The starting design is an antibody Fv modelled against the His-Xaa-Ser system protein HxsD from Chitinophagaceae.

Target: MDTDFEITLQYKGTELLLQAHYVSTGYSYKINVEINGRIISFEPDEERNFRALLNEEDLAARDSIDKKLVEAIALQLVELFR

Starting Fv: VH: QVQLVQSGAEVKKPGSSVKVSCKASGGSISKFQISWVRQAPGQGLEWMGWIILIYDRTNYAQKFQGRVIITADESSNTAYMELNSLKSEDTAVYYCAKGPFNFGPPDDYDDDDDEDIWGQGTMVTVSS VL: DIVLTQTPLSLPVSLGDQASISCRSSQSHQPVRFKNNYHWYLQKPGQSPKLLIYKVSNRASGVPDRFSGSGSGTDFTLKISRVEAEDLGVYFCSQPLFFYIGTFGAGTKLELK

A model of the two together, with the target as the first chain:
Amino acid sequence: MDTDFEITLQYKGTELLLQAHYVSTGYSYKINVEINGRIISFEPDEERNFRALLNEEDLAARDSIDKKLVEAIALQLVELFR
Amino acid sequence: QVQLVQSGAEVKKPGSSVKVSCKASGGSISKFQISWVRQAPGQGLEWMGWIILIYDRTNYAQKFQGRVIITADESSNTAYMELNSLKSEDTAVYYCAKGPFNFGPPDDYDDDDDEDIWGQGTMVTVSS
Amino acid sequence: DIVLTQTPLSLPVSLGDQASISCRSSQSHQPVRFKNNYHWYLQKPGQSPKLLIYKVSNRASGVPDRFSGSGSGTDFTLKISRVEAEDLGVYFCSQPLFFYIGTFGAGTKLELK
């Protein structure tokens, strides 16, 4: 099964190409997306939205994650997995 | 060994509805992605939609949105496809299938895609 | 929405011939792209479709080694090295989408000349 896929996303006037990977957790799943060399996991909630699983390292690191980009990716995942 | 057995053939009038059943054995239907595929006489295969009960997910092809309802009942181990407002062009063989991809809980992380199980098909004839 | 284009739609052969069937996906124009989620099915008259090849090149259980699949990107091919009578029927390529509705090609009828 091909669990690797590429997401295209328009963000701040630029088209981004993001490598993504589906992971089954048995009773649910997550989508792992590579953002600037980091892997950020997105889980579906009961409302069929996606939430990012950000740890303290992701939020506090010198190479901090663009939170607006993470939100844009979550919204794109909602559309792709609707 | 997983098997899917469908309900028998039906003859329907235009404007009526049909509900086809798909009973699973050899596995729990709640863990399968069960797809519904139809084939009009002499035509190709057409995806209608699917259900994954354990994720509480259904999805319908745009062509059938609003006319098709796909459900599953874990206690009877049976999936159902209901097609409303039947037209003559809905005359087809309707299949349920568990494809080579399984989105349910993994029993073996390296080998989730090796099963391909189809029901025997249900002929639905819509005529006036 | 993804379209799978099969060629040819009809493929007349003699027994023992090599046969080749192509499937082209419009996926490159979509915001999500899968690399290997392509399958081949054979449907004989009066039967349900049966899986032959999954994930581009893997033979399903019980499928003879005269069947092979290949391809990458949006172009995929099924080959039969020596056609036997039991191989006659309609071949479909398929791309199930992850949590989406998949699609089938229109089919290729493999038939005797």

Numbering runs sequentially along each chain, with HC and LC marking the binder's heavy and light chains. Every structure and binding outcome here is computed, not measured.

CDR-L1 lies along the target's N-terminal strand, pairing backbones at E6 and T8. CDR-L3 rests against helical target residues L80 and F81. CDR-H2 covers target Y27 to Y29, while CDR-H3 reaches target M1, Y22 and G26. Each step is compared with the parent, the best design so far.

The first step is HC R57K+T58A, and honestly, the prediction looks like a wash. Lysine keeps the hydrogen bonds to the backbone of target F81 and R82 while leaving the like-charged target R48. HC T58 only grazed the target. The parent stays.

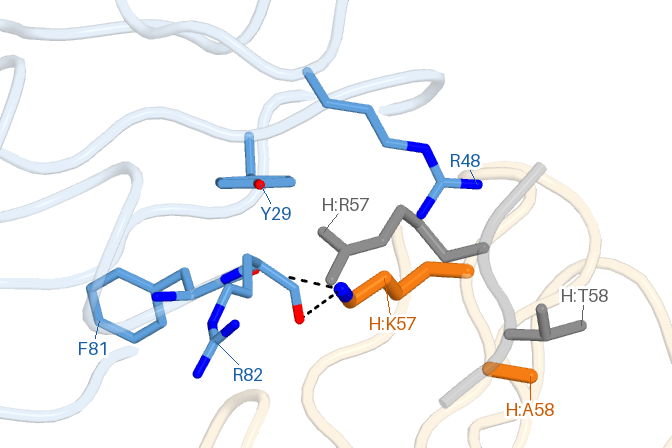
HC R57K+T58A near target R48, F81 and R82, with old side chains gray, new ones orange and target residues blue. Dashes in these pictures mark polar contacts in a single prediction; the discussion ignores those that don't recur across predictions.

Flagging HC Y55L+D56V: predicted to bind more loosely than the parent. HC Y55 lay against target Y27 to Y29 and hydrogen-bonded to the S28 backbone, which leucine's side chain cannot do. The variant has no reliable placement, so blame is hard to assign.

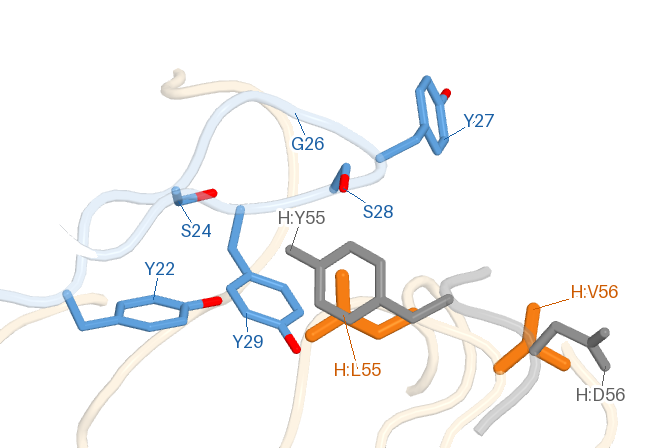
HC Y55L+D56V near target Y27, S28 and Y29.

Introduced together, HC Y55T+D113R give a lower predicted affinity. Threonine is probably too short to replace the ring, and arginine reverses a charge beside target M1. The binding position becomes uncertain.

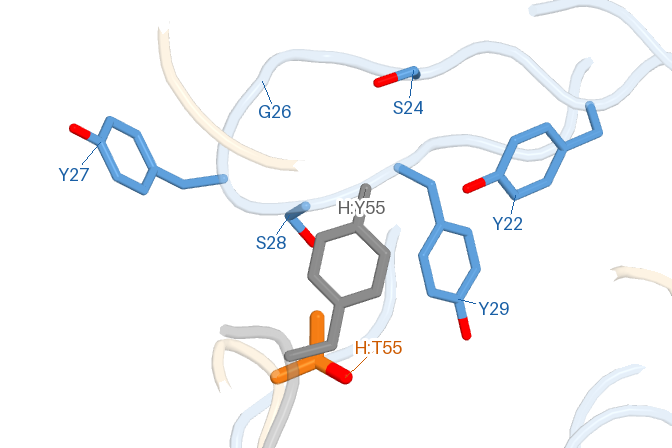
HC Y55T near target Y27, S28 and Y29.

Carrying HC N59K+LC F34Y, the binder is expected to attach about as firmly. Lysine gains a hydrogen bond to target R82's backbone, and tyrosine preserves the packing on target F5. LC F98 shifts from target F81 to T3. Neither substitution is kept.

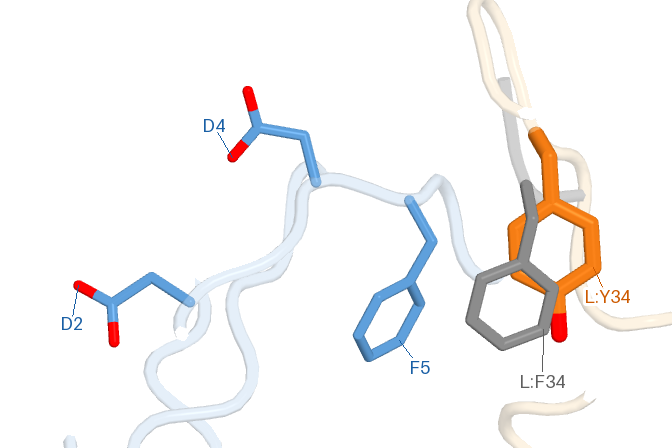
LC F34Y near target D2, D4 and F5.

With HC P105L+LC F99H installed, the model gives an inferior binder. It cannot settle on a placement. The pair removes a rigid proline against target G26 and puts a more polar ring beside target F81, and either could hurt.

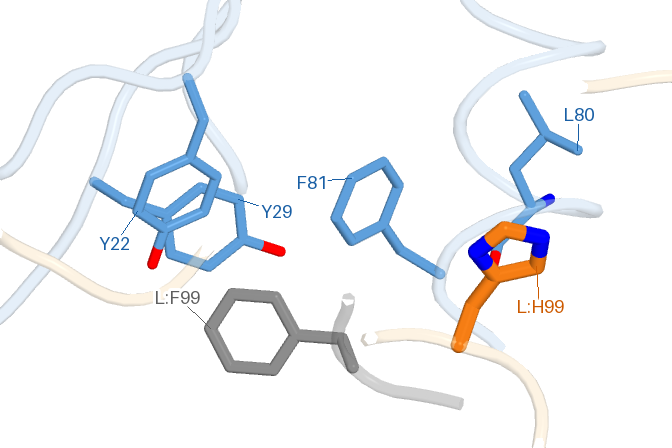
LC F99H near target Y22, Y29, L80 and F81.

Next is HC F32Y+LC Y100R, which looks like an improvement in the model. Arginine still packs on target L80 and bonds to the E79 backbone, but drops the bond to L80's backbone. Position 32 makes no lasting contact either way. HC G104 gains a hydrogen bond to target S24, and LC R33 one to T8, while HC D113 leaves target M1. Credit can't be split, but this becomes the parent.

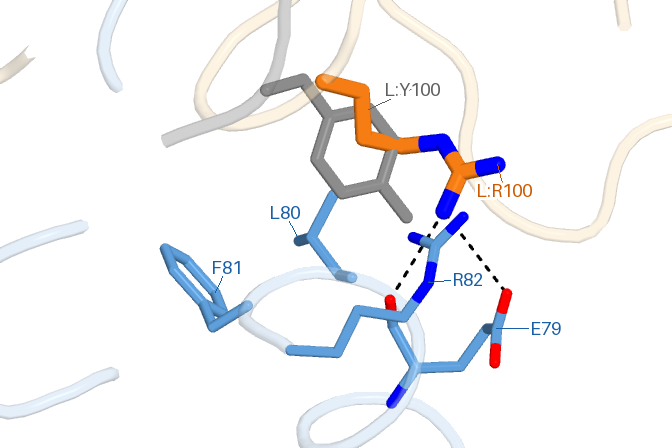
LC Y100R near target E79, L80 and F81.

Flagging LC R100G: probably looser, by the prediction. Glycine gives up the contacts with target E79 and L80, and a new salt bridge from HC D56 to target R48 doesn't compensate. A substantial side chain seems useful here.

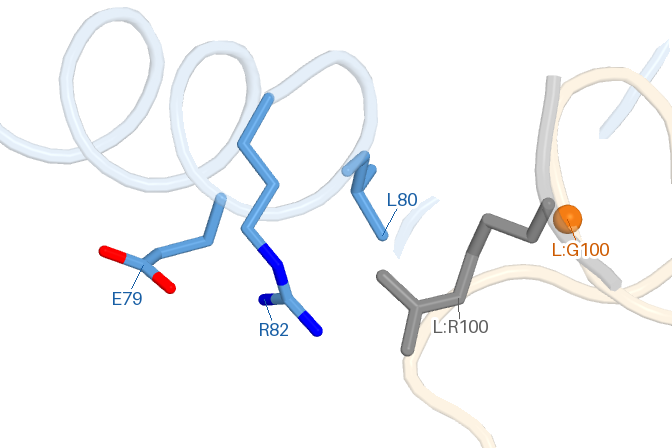
LC R100G near target E79, L80 and R82.

Introducing HC G104S+LC R33W+F99W sharply reduces predicted affinity. Tryptophan at 33 cannot reproduce arginine's polar reach to target T8, and at 99 it may crowd target Y29 and F81. Serine could disturb the backbone bond to target S24. Without a dependable structure, these remain guesses.

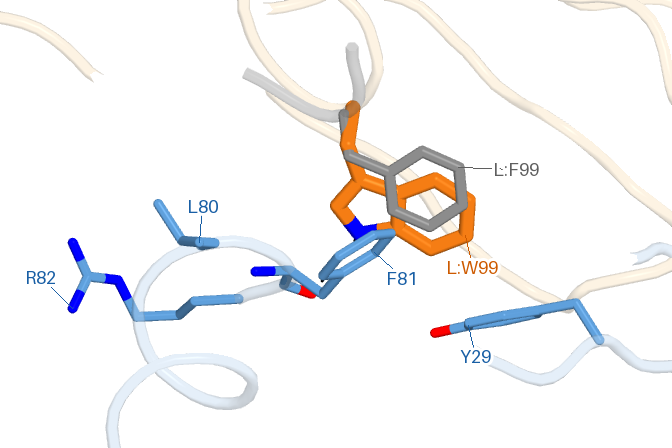
LC F99W near target Y29, L80 and F81.

Carrying HC Y109R+D110S+LC F98L, the binder is predicted to attach more firmly. Leucine keeps target Y22 and trades F81 for M1, while LC R100 picks up F81. The HC substitutions hardly contact the target, though they make the acidic CDR-H3 less negative. All three carry forward.

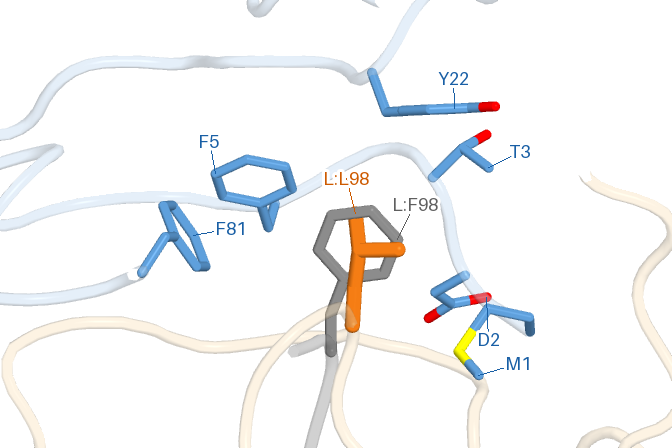
LC F98L near target M1, F5, Y22 and F81.

With HC R57K installed alone, the model gives a superior binder, and the new parent. Lysine retains the bond to target F81's backbone, loses those to Y29 and R82, and avoids target R48. LC L98 also gains target F5. Reduced charge repulsion may help, but the first step had that too without benefit, so HC T58A or the different background presumably matters.

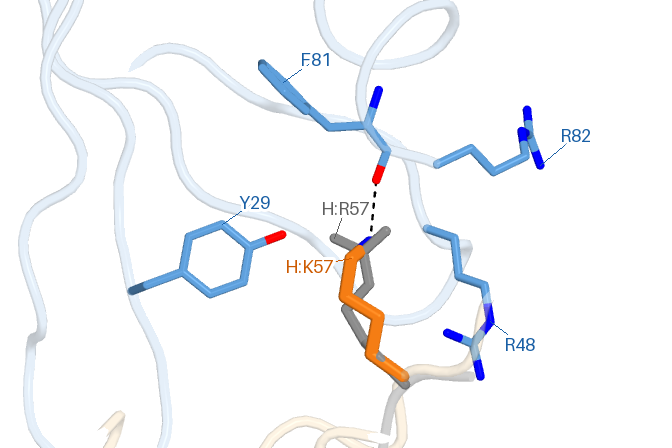
HC R57K near target Y29, R48, F81 and R82.

Honestly, HC I54L+Y55W+LC K35F looks like a big step backward in the prediction. No trustworthy complex emerges. HC Y55 now also packs and hydrogen-bonds with target Y22, a fit tryptophan may be too bulky for. The other substitutions alter residues contacting target Y27 and D2.

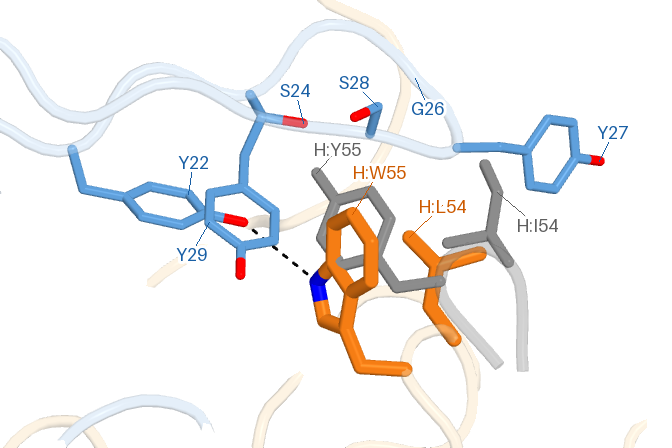
HC I54L+Y55W near target Y22, Y27, S28 and Y29.

Flagging the reversion LC L98F: predicted to be far looser. Phenylalanine regains target F81 but loses F5, while LC R100 loses F81 and LC F34 loses target D2. This isolates leucine's value in the current parent. Its smaller side chain probably lets its neighbours seat better.

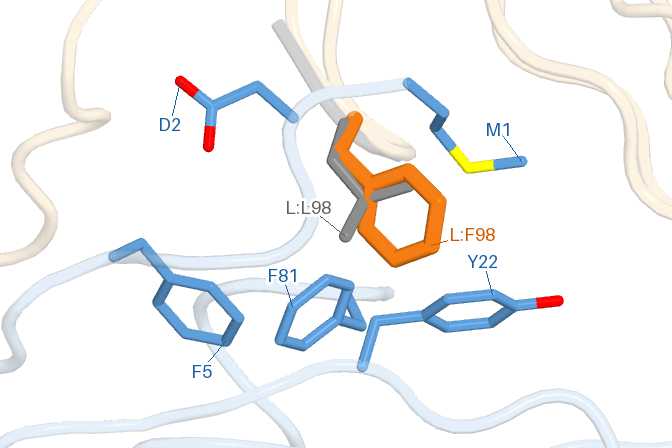
LC L98F near target M1, F5, Y22 and F81.

Introduced into the parent, HC I54F+LC N36Q+F99W badly compromise computed affinity. The placement is unreliable. All three enlarge interface residues, at target Y27, D2 and the Y22/Y29/F81 cluster respectively, so crowding is plausible.

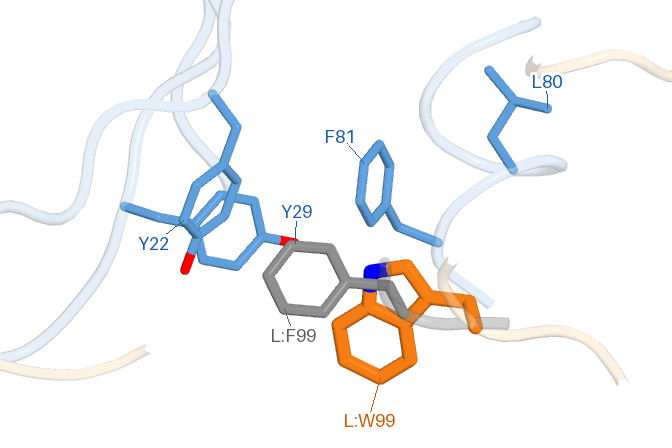
LC F99W near target Y22, Y29 and F81.

Carrying HC D56W+F103L, the binder is expected to attach much less firmly. Leucine still touches target Y22, and both positions gain backbone hydrogen bonds. But HC I54 loses target Y27, HC F101 loses target T3, HC G104 loses target S24, and HC K57 approaches target R48. The new bonds apparently don't pay for that rearrangement.

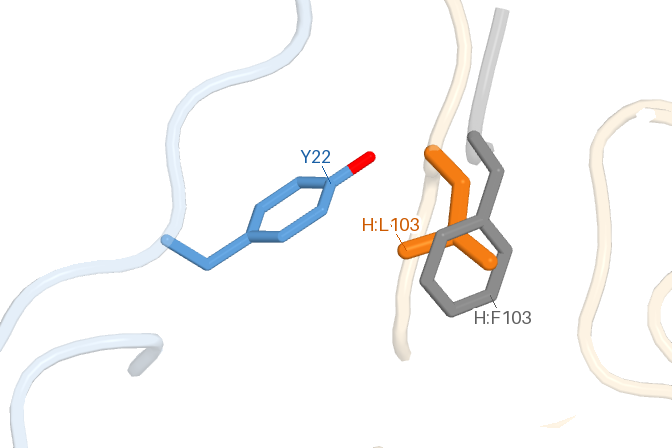
HC F103L near target Y22.

With HC Y55R+LC P31V installed, the prediction is an inferior binder. Valine preserves proline's contacts with target T8 and L80. Arginine hydrogen-bonds to target S24 and S28 but abandons Y22, Y27 and Y29, making lost aromatic packing the likelier cause.

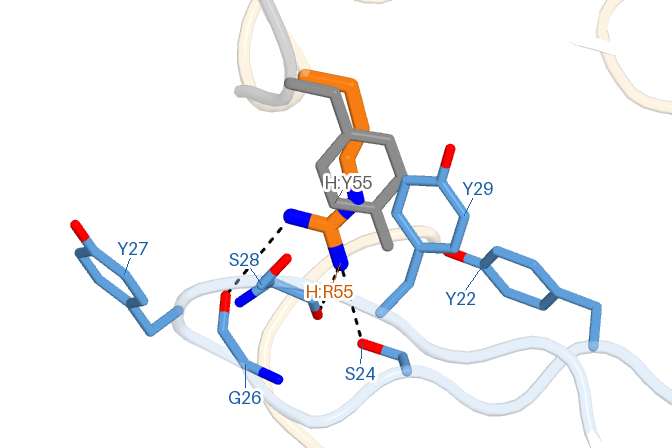
HC Y55R near target Y22, S24, Y27, S28 and Y29.

Honestly, the HC F103Y+LC L98V+F99S mutant looks far weaker in the model. It has no convincing placement. All three positions packed on target Y22, and shrinking both LC residues probably leaves a gap.

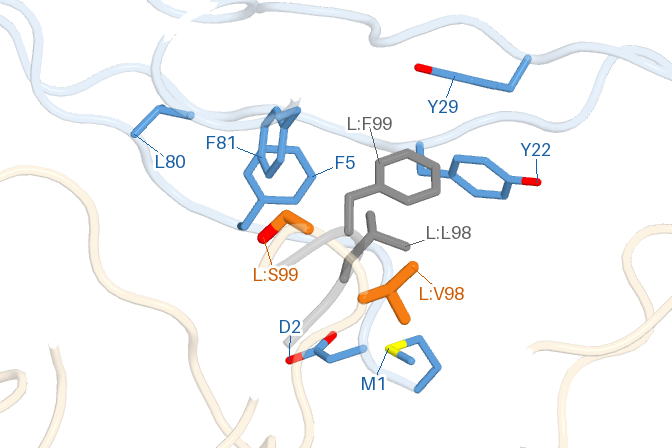
LC L98V+F99S, laid onto the parent's pose, near target F5, Y22, Y29 and F81.

Flagging LC F99S alone: predicted to be much looser. Again the binding position is uncertain, so this substitution suffices to do heavy damage. A small polar serine presumably cannot fill the space among target Y22, Y29 and F81.

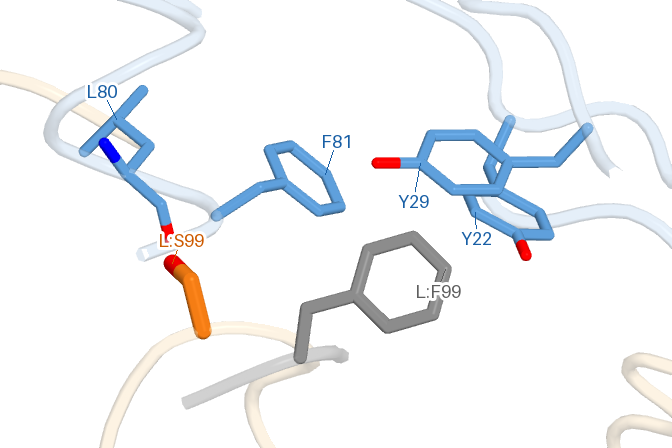
LC F99S near target Y22, Y29 and F81.

Introducing HC Y55R+D56E+LC N36Q gives a greatly reduced predicted affinity. Arginine hydrogen-bonds extensively but no longer packs on target Y22 or Y27. Glutamate makes no lasting contact, and position 36 loses its backbone bond to target D2. LC F34 and R100 also lose packing.

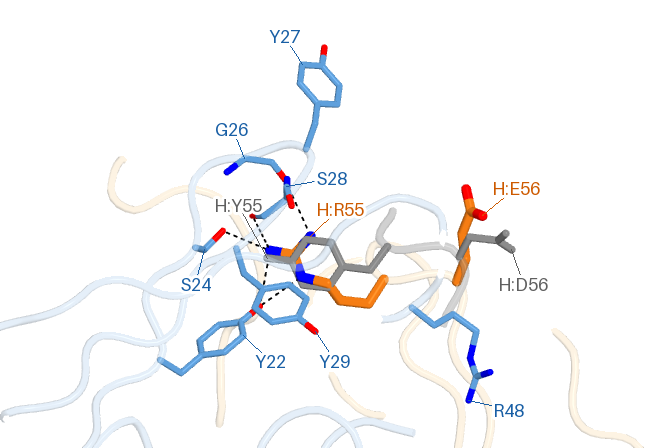
HC Y55R+D56E near target Y22, Y27, S28, Y29 and R48.

The best design is therefore the parent from step 10, carrying HC F32Y+R57K+Y109R+D110S and LC F98L+Y100R. It is predicted to bind far better than the start, with moderate confidence in the modelled interface.

Final Fv: VH: QVQLVQSGAEVKKPGSSVKVSCKASGGSISKYQISWVRQAPGQGLEWMGWIILIYDKTNYAQKFQGRVIITADESSNTAYMELNSLKSEDTAVYYCAKGPFNFGPPDDRSDDDDEDIWGQGTMVTVSS VL: DIVLTQTPLSLPVSLGDQASISCRSSQSHQPVRFKNNYHWYLQKPGQSPKLLIYKVSNRASGVPDRFSGSGSGTDFTLKISRVEAEDLGVYFCSQPLLFRIGTFGAGTKLELK

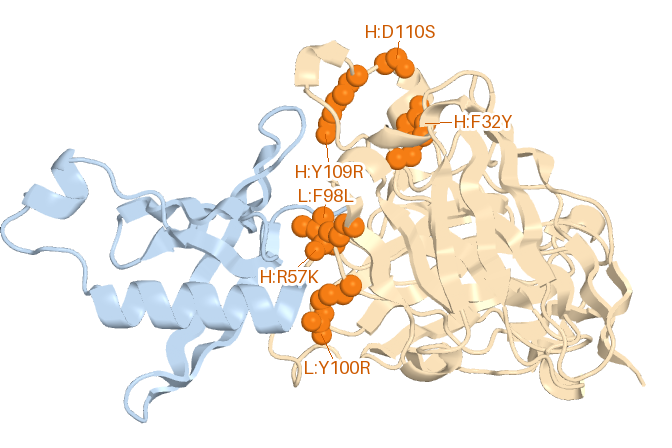
The final complex, with the target pale blue, the binder pale orange and side chains that differ from the start as orange spheres.

For this target, the predictions favor well-fitted hydrophobic packing around its Y22, Y29 and F81. That means phenylalanine at LC 99 and leucine at LC 98, which reaches target M1 and F5. Tyrosine at HC 55 supplies both a ring and a hydrogen-bonding hydroxyl. Every variant replacing it fares worse, though always alongside other substitutions.

Around that core, the models favor a long side chain such as arginine at LC 100, and lysine at HC 57, clear of target R48. The best design also retains HC F103 on target Y22 and CDR-L1's backbone pairing with target E6 and T8. Avoid serine at LC 99, phenylalanine at LC 98 and glycine at LC 100, and be wary of enlarging interface residues or trading aromatic packing for extra hydrogen bonds.